The target is a predicted DNA-binding protein of the MmcQ/YjbR family, from the Terrabacteria group.

Target sequence: MTEKRDWSEVRDAVREFALGLPGAVEEFPWGECVIKVNKKIFVFLGVGDGSHPPAVTVKLTDADAHAHALSMPGARPAGYGLGKSGWVWLPLDEEGAPPAALLCDWAEESYRVVAPKRLVTELDSAALPGEGEGG

Starting minibinder sequence: MTHAEKFENLVNQAVEIVRREGEFSEEDIRRLYKIALRQGLVDDLETFQFMLIARMRQVGKKLAQ

The predicted pose of the binder on its target:
């Protein structure tokens, strides 16, 4: 089905993007995909086999980003108290679900919230566009 | 007791709380987390909460399916 393939491609894009961030590693606690930096989860992907509604869960503490994520179709604060810490559950199989680029931006924002300052500084140094042009 | 047996004991306690009360309180989550941390099962609260989501989803899946 086209819709199922679309969410799978979106999920894979987010996964690959997040794993490209400094120090990011993938783990499968109890068979569910999490992506960590310095032993802390910054993206929760769950299962990608269609047995549960596919979703991306990210930590967004900036008020505008958080409100934007919660405005997405089917979005909810994450359960078991995670929502109070800024975690937003974003289903991928809803009409109007966020495109991969937006989810990757939120995954990076989650990384910046969770990762140690040294790794965020490393990410910022690699991302400085002016240095590429100036040099 | 093995790492897996310790985790199963915590999950069983969490399942019983949800069965009796329908939800976790913040107090319940933090109490179970302190046990998990002391036993070396997790390094931080949010990892514990996500591991609960994964396990408790299976309980909900059994009841819903």

All structures and changes in binding described here are computed predictions, and none has been checked by experiment.

## Step 1: Positions 49 and 51

What does Q49R/M51F do in helix 3 of the starting binder, which serves as the first reference?

Result: The pair is predicted to be very harmful. In the reference, binder Q49 hydrogen-bonds to the backbone of target Y80 and touches L82, while binder M51 rests on target W30. The variant cannot be placed reliably on the target, and neither substitution can be singled out as the cause.

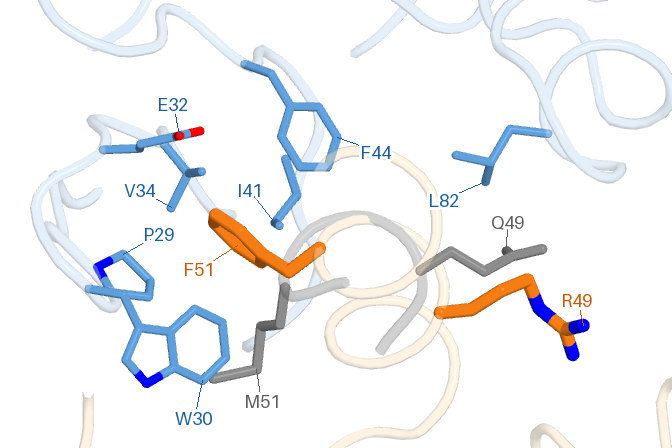
Q49R/M51F is shown with old side chains in gray, new ones in orange, and target residues including W30, F44 and L82 in blue. The close-ups each come from a single predicted structure, whose polar contacts are dashed; the description keeps to bonds found in a majority of the models.

## Step 2: Positions 50 and 54

How does the binder fare with two polar substitutions in helix 3, F50S/A54D?

Result: There is a large predicted loss, and no dependable model of the complex. Binder F50 normally sits against target I41, F44, T57, L82 and W87, and binder A54 against target W30. Removing the ring from this mostly nonpolar pocket could be costly, as could putting a charge beside the tryptophan.

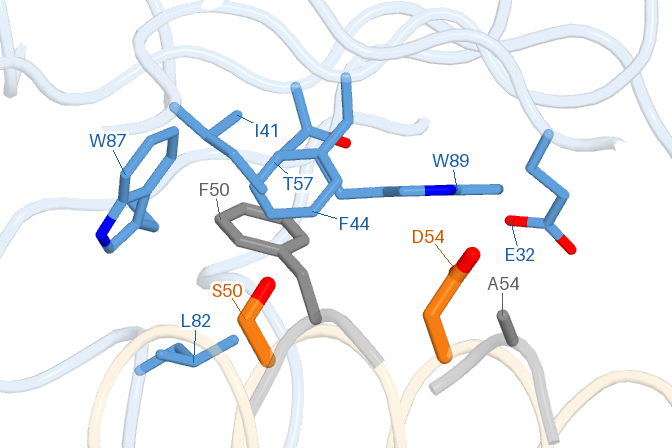
F50S/A54D appears with target residues including E32, I41, F44, L82 and W87.

## Step 3: Position 51

What does M51F do by itself?

Result: It is predicted to be harmless but no improvement, so the reference stays. Methionine touches target W30, and phenylalanine reaches both W30 and P29 in the same loop. The loss in step 1 therefore seems to involve Q49R, alone or in combination.

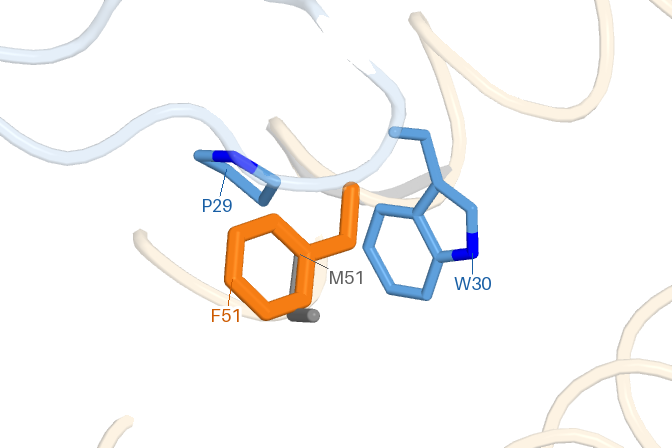
M51F is drawn beside target P29 and W30.

## Step 4: Position 32

What follows from L32Y, which puts an aromatic ring in helix 2?

Result: The variant is expected to be a stronger binder and becomes the reference. Neither leucine nor tyrosine keeps steady contact with the target. Elsewhere, binder R57 now lies against target E32 and F44, and binder Q58 against target W30, so the tyrosine may act indirectly by adjusting how helix 3 sits.

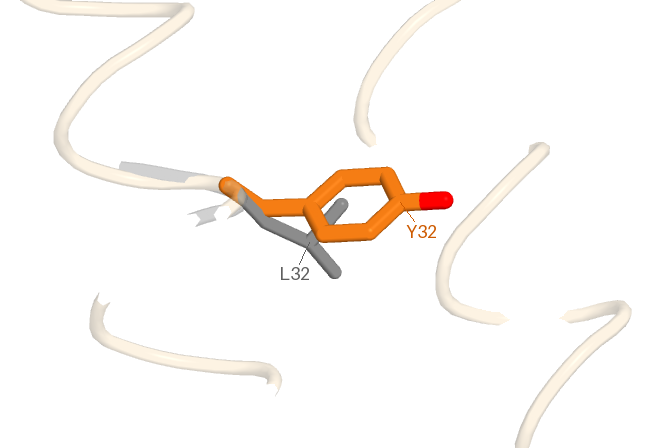
L32Y is shown with no target residue near enough to draw.

## Step 5: Positions 47 and 51

With Y32 in place, what is the effect of T47E/M51F in helix 3?

Result: The pair is inferior by the score and is dropped. Binder T47 only grazes target K39, K40 and I41, whereas E47 meets target W30 and I41 and forms a salt bridge with K36. Binder position 51 keeps target W30 but loses P29, and binder F7 also parts from target W30. The new charge pair looks attractive, but its effect cannot be separated here from that of M51F.

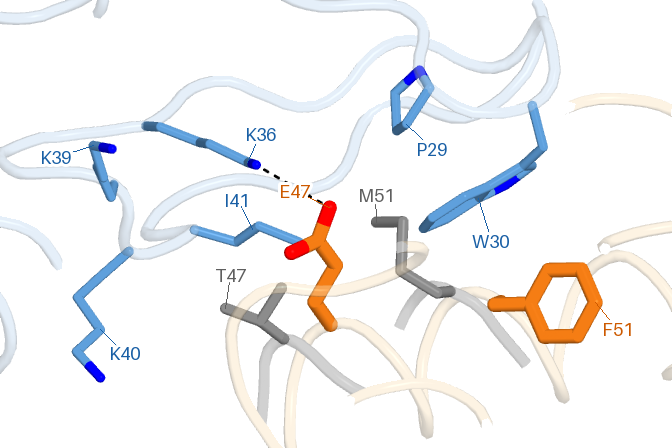
T47E/M51F appears with target P29, W30, K36, K39, K40 and I41.

## Step 6: Position 29

What happens when I29K adds a positive charge to helix 2?

Result: A much weaker binder is expected, and I29 stays. Both side chains lie against target Y80, but the variant loses the salt bridge from binder E26 to target K84 and the contact of binder I53 with target F44. The lysine may disturb the nearby charge pairing in this version of the binder.

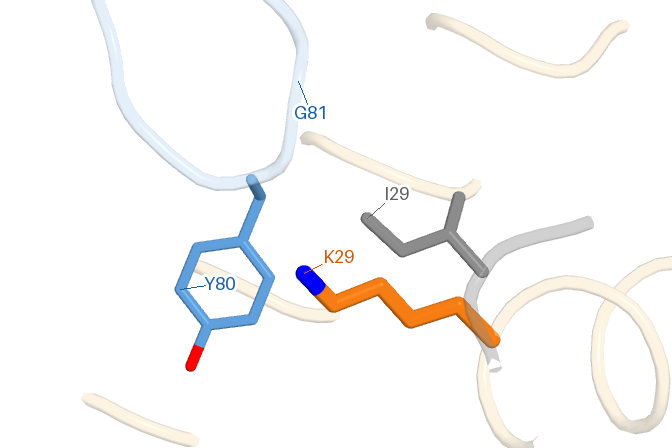
I29K is drawn with target Y80 and G81.

## Step 7: Positions 8 and 44

How does the design respond to E8K/D44I, which replaces two acidic residues?

Result: The predicted loss is large, and the binding arrangement becomes uncertain. Binder E8 in helix 1 touches target W30 in the reference, and binder D44, in a loop, touches target K40. Losing negative charge near the target's lysines is a plausible cause, though either substitution could be responsible.

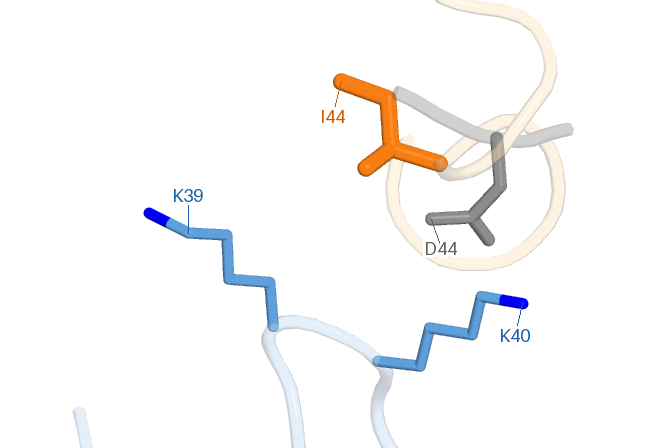
D44I is shown near target K39 and K40.

## Step 8: Position 51

What does M51F alone do now that the reference carries Y32?

Result: This time it is predicted to be harmful, and M51 is kept. Both side chains touch target P29 and W30, so the contacts do not explain the difference. Flexible methionine may fit this version of the interface more easily, and M51F could account for the loss in step 5.

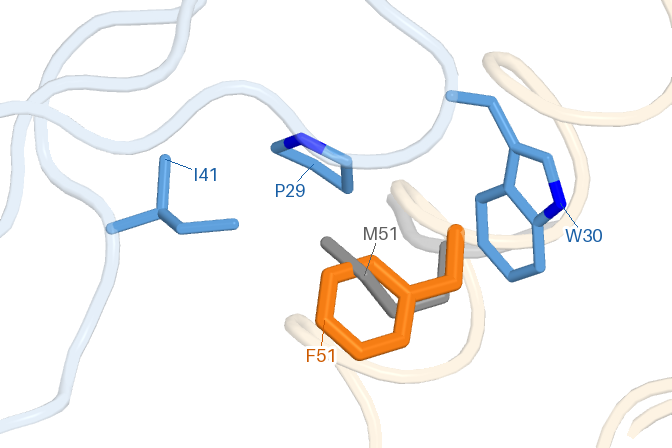
M51F appears with target P29, W30 and I41.

## Step 9: Position 57

What comes of shortening a side chain late in helix 3 with R57S?

Result: Predicted binding is about the same, and R57 stays. Arginine forms a salt bridge with target E32 and touches F44 and H52, while serine hardly reaches E32 or H52. New contacts elsewhere, including a salt bridge from binder D44 to target K40, may compensate.

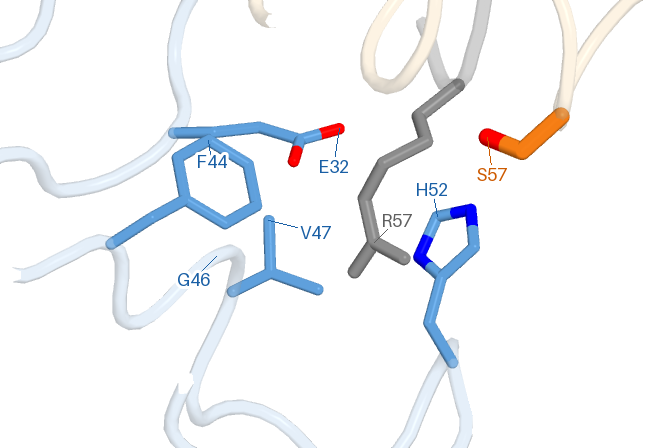
R57S is drawn with target E32, F44, G46, V47 and H52.

## Step 10: Position 55

How does R55V, another substitution in helix 3, affect the design?

Result: It brings a predicted gain and joins the reference. Arginine touches target W30, whereas valine has no lasting target contact. Binder H3 gains a hydrogen bond to the backbone of target P29, and binder T47 meets target W30, although a few other contacts disappear. Removing the long, charged side chain may let the binder settle differently around this target loop.

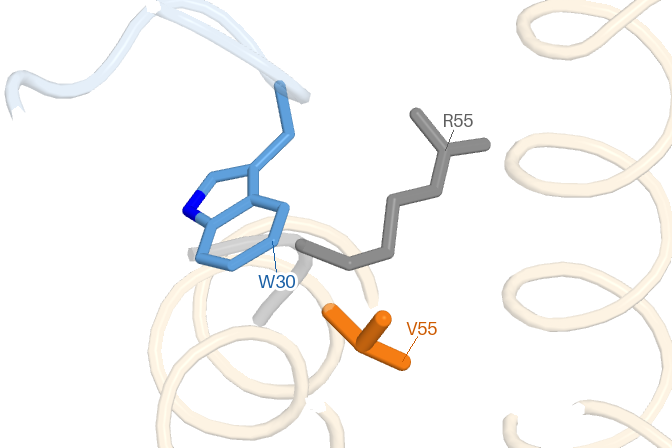
R55V is shown beside target W30.

## Step 11: Position 50

What does the single substitution F50N do?

Result: It is far inferior by the score, with no trustworthy placement on the target. In the reference, binder F50 contacts target W30, I41, F44, T57, L82 and W87. A small polar amide is probably a poor match for these surroundings, which suggests that losing F50 also matters in step 2.

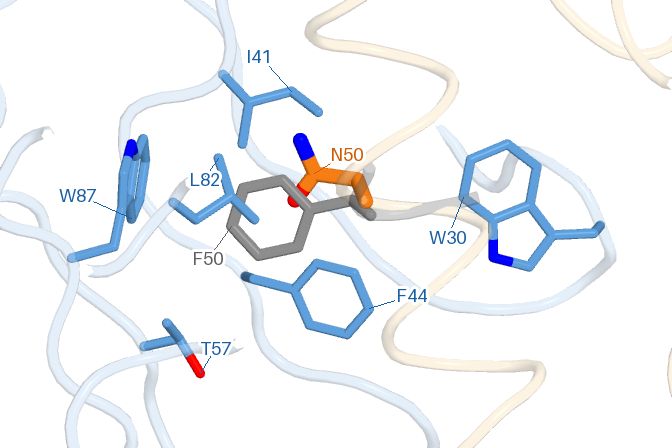
F50N appears among target W30, I41, F44, T57, L82 and W87.

## Step 12: Positions 29 and 47

What happens when I29K/T47E is made in the reference carrying Y32 and V55?

Result: The pair is predicted to be helpful, and both substitutions are carried forward. Binder K29 keeps the contact with target Y80. Binder E47 keeps target W30, gives up I41 and gains a salt bridge with K36, while binder I53 returns to target F44.

The salt bridge is a reasonable explanation, but neither substitution is tested alone in this reference. Given step 6, the lesson is that a substitution with a large predicted cost in one sequence can be part of a gain in another.

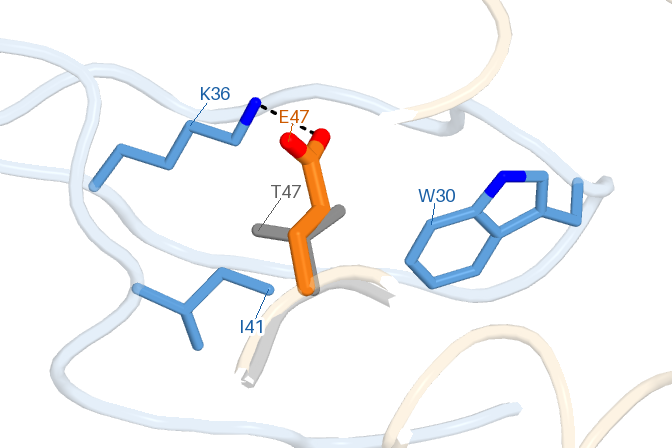
T47E is drawn with target W30, K36 and I41.

## Step 13: Position 52

What is the effect of L52V, a swap between nonpolar residues in helix 3?

Result: Weaker binding is expected, so L52 remains. Both residues touch target Y80, and the contacts offer no clear cause. Valine is shorter and less suited to helices than leucine, and either property could matter.

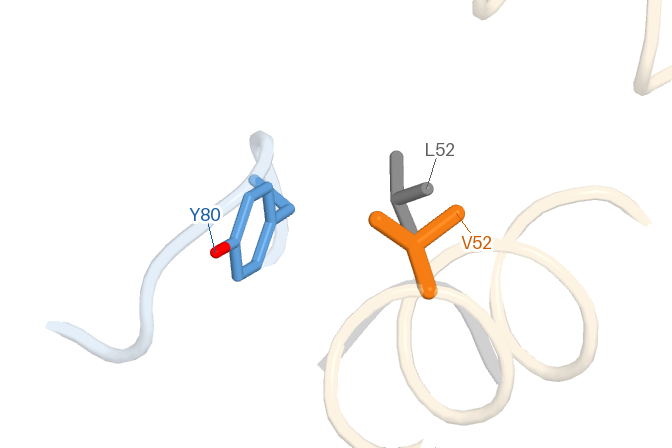
L52V is shown next to target Y80.

## Step 14: Positions 49 and 55

How does the binder fare with two longer side chains from Q49R/V55L?

Result: The variant is superior by the score and becomes the reference. Like glutamine, binder R49 lies along target Y80, G81 and L82 and hydrogen-bonds to the Y80 backbone, but it also bonds to the backbone of G81. Binder L55, like valine, has no steady target contact, and binder E46 loses touch with target L82.

Arginine's several hydrogen-bond donors suit the exposed carbonyls of a loop, while leucine may stabilize helix 3. Either could contribute, and step 1 cautions that R49 may not suit every sequence.

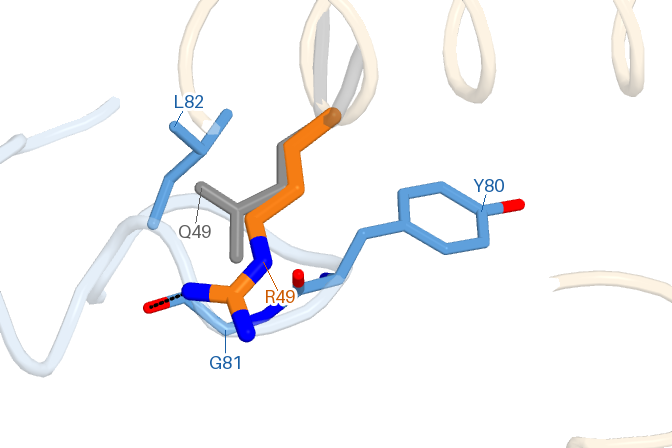
Q49R appears alongside target Y80, G81 and L82.

## Step 15: Position 49

What changes when R49H puts a histidine at this site?

Result: There is a predicted loss, and R49 is retained. Histidine keeps the hydrogen bond to the backbone of target Y80 but no longer reaches G81. Binder K29 and M56 also lose contact with target Y80. This supports the idea that arginine's reach helps hold the loop in this reference.

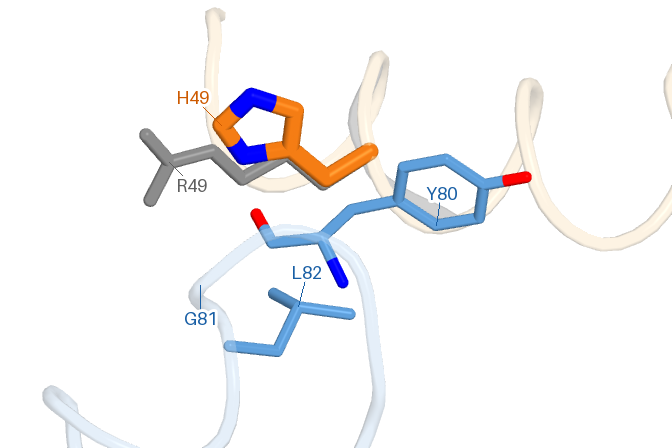
R49H is drawn with target Y80, G81 and L82.

## Step 16: Position 47

What does E47D do, keeping the charge on a shorter side chain?

Result: It is predicted to be harmless, with no gain, so E47 stays. Glutamate touches target W30 and pairs with K36, while aspartate only brushes W30, K36 and I41. A nearby negative charge may be enough, or the salt bridge may matter less than step 12 suggests.

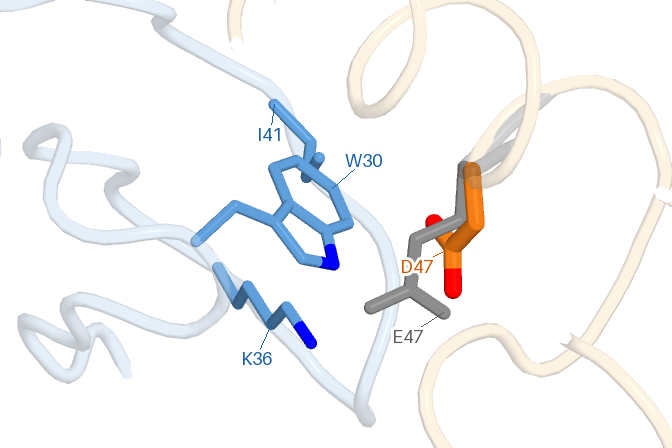
E47D is shown with target W30, K36 and I41.

## Step 17: Positions 51 and 57

How does the design respond to M51V/R57Y?

Result: It is expected to be a much weaker binder, and the pair is dropped. Binder V51 still touches target W30. Binder Y57 keeps target H52 and hydrogen-bonds to the backbone of target S51, but the salt bridge with E32 is gone. Binder R49, I53 and A54 also lose their packing against target Y80, F44 and E32, respectively.

Since R57S gives up the same salt bridge without evident cost, tyrosine's bulk or valine's fit in the helix seems a likelier cause.

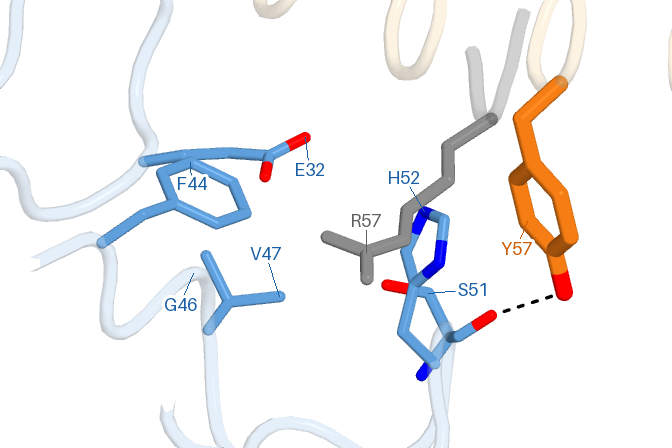
R57Y appears with target residues including E32, F44, S51 and H52.

## Step 18: Position 50

What happens when F50I trades the ring for a branched nonpolar side chain?

Result: The substitution is predicted to be harmful, and F50 stays. Isoleucine touches the same target residues, W30, I41, F44, L82 and W87, though binder R57 loses its packing against target E32. The loss is milder than with asparagine in step 11, suggesting that nonpolar character preserves the arrangement while the larger, flat ring fills the pocket better.

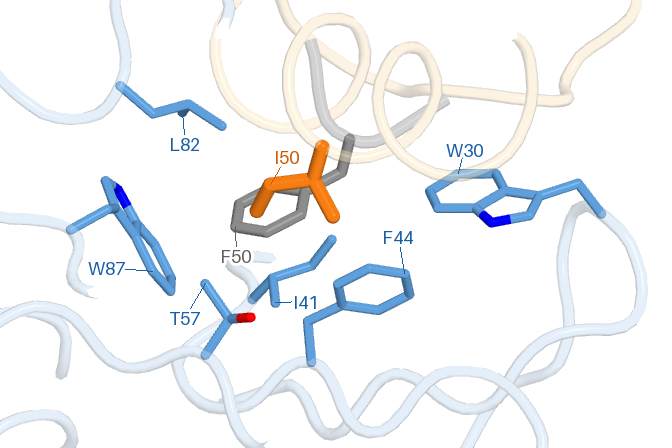
F50I is drawn among target W30, I41, F44, T57, L82 and W87.

## Step 19: Position 7

What is the effect of F7Y, which adds a hydroxyl group in helix 1?

Result: Predicted binding is essentially unchanged, and the reference keeps F7. Either ring rests against target W30, and the hydroxyl appears to add no new interaction.

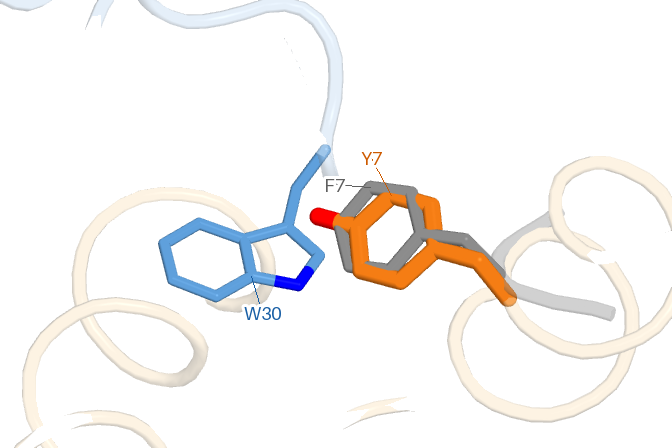
F7Y is shown beside target W30.

## The resulting design

The best design overall is the reference from step 14, which is far superior to the start by the score and has a confidently predicted interface. It carries I29K/L32Y/T47E/Q49R/R55L, with position 55 reached by way of valine.

Final sequence: MTHAEKFENLVNQAVEIVRREGEFSEEDKRRYYKIALRQGLVDDLEEFRFMLIALMRQVGKKLAQ

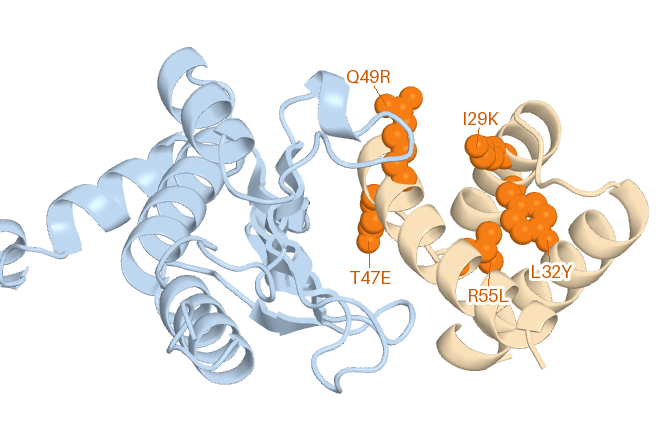
The whole final complex is shown with the target in pale blue, the binder in pale orange, and side chains that differ from the start as orange spheres.

## What does this target want from a binder?

The predictions favor an interface carried by helix 3 and anchored by phenylalanine at binder position 50, in the pocket formed by target W30, I41, F44, L82 and W87. Two aromatic residues on target loops gather many of the other contacts. Target W30 is surrounded by binder F7, E47, M51 and A54, and target Y80 by binder K29, R49, L52, I53 and M56. Among the residues tried, the predictions support methionine at 51, leucine at 52 and either phenylalanine or tyrosine at 7. In the final sequence, they also favor a long hydrogen-bond donor at 49 that reaches the backbone of target Y80 and G81.

Around this core, binder D44, E46 and E47 pair with target K40, K59 and K36, and binder R57 pairs with target E32. Not every salt bridge appears essential, since aspartate at 47 and serine at 57 are tolerated. Positions without steady target contact also count, with the predictions favoring tyrosine at 32 and a nonpolar residue at 55.

The predictions argue against polar or smaller residues at 50, valine at 52, phenylalanine at 51, and the pairs E8K/D44I and M51V/R57Y. I29K and Q49R each appear in both a large predicted loss and a predicted gain, so they are best judged together with the rest of the sequence.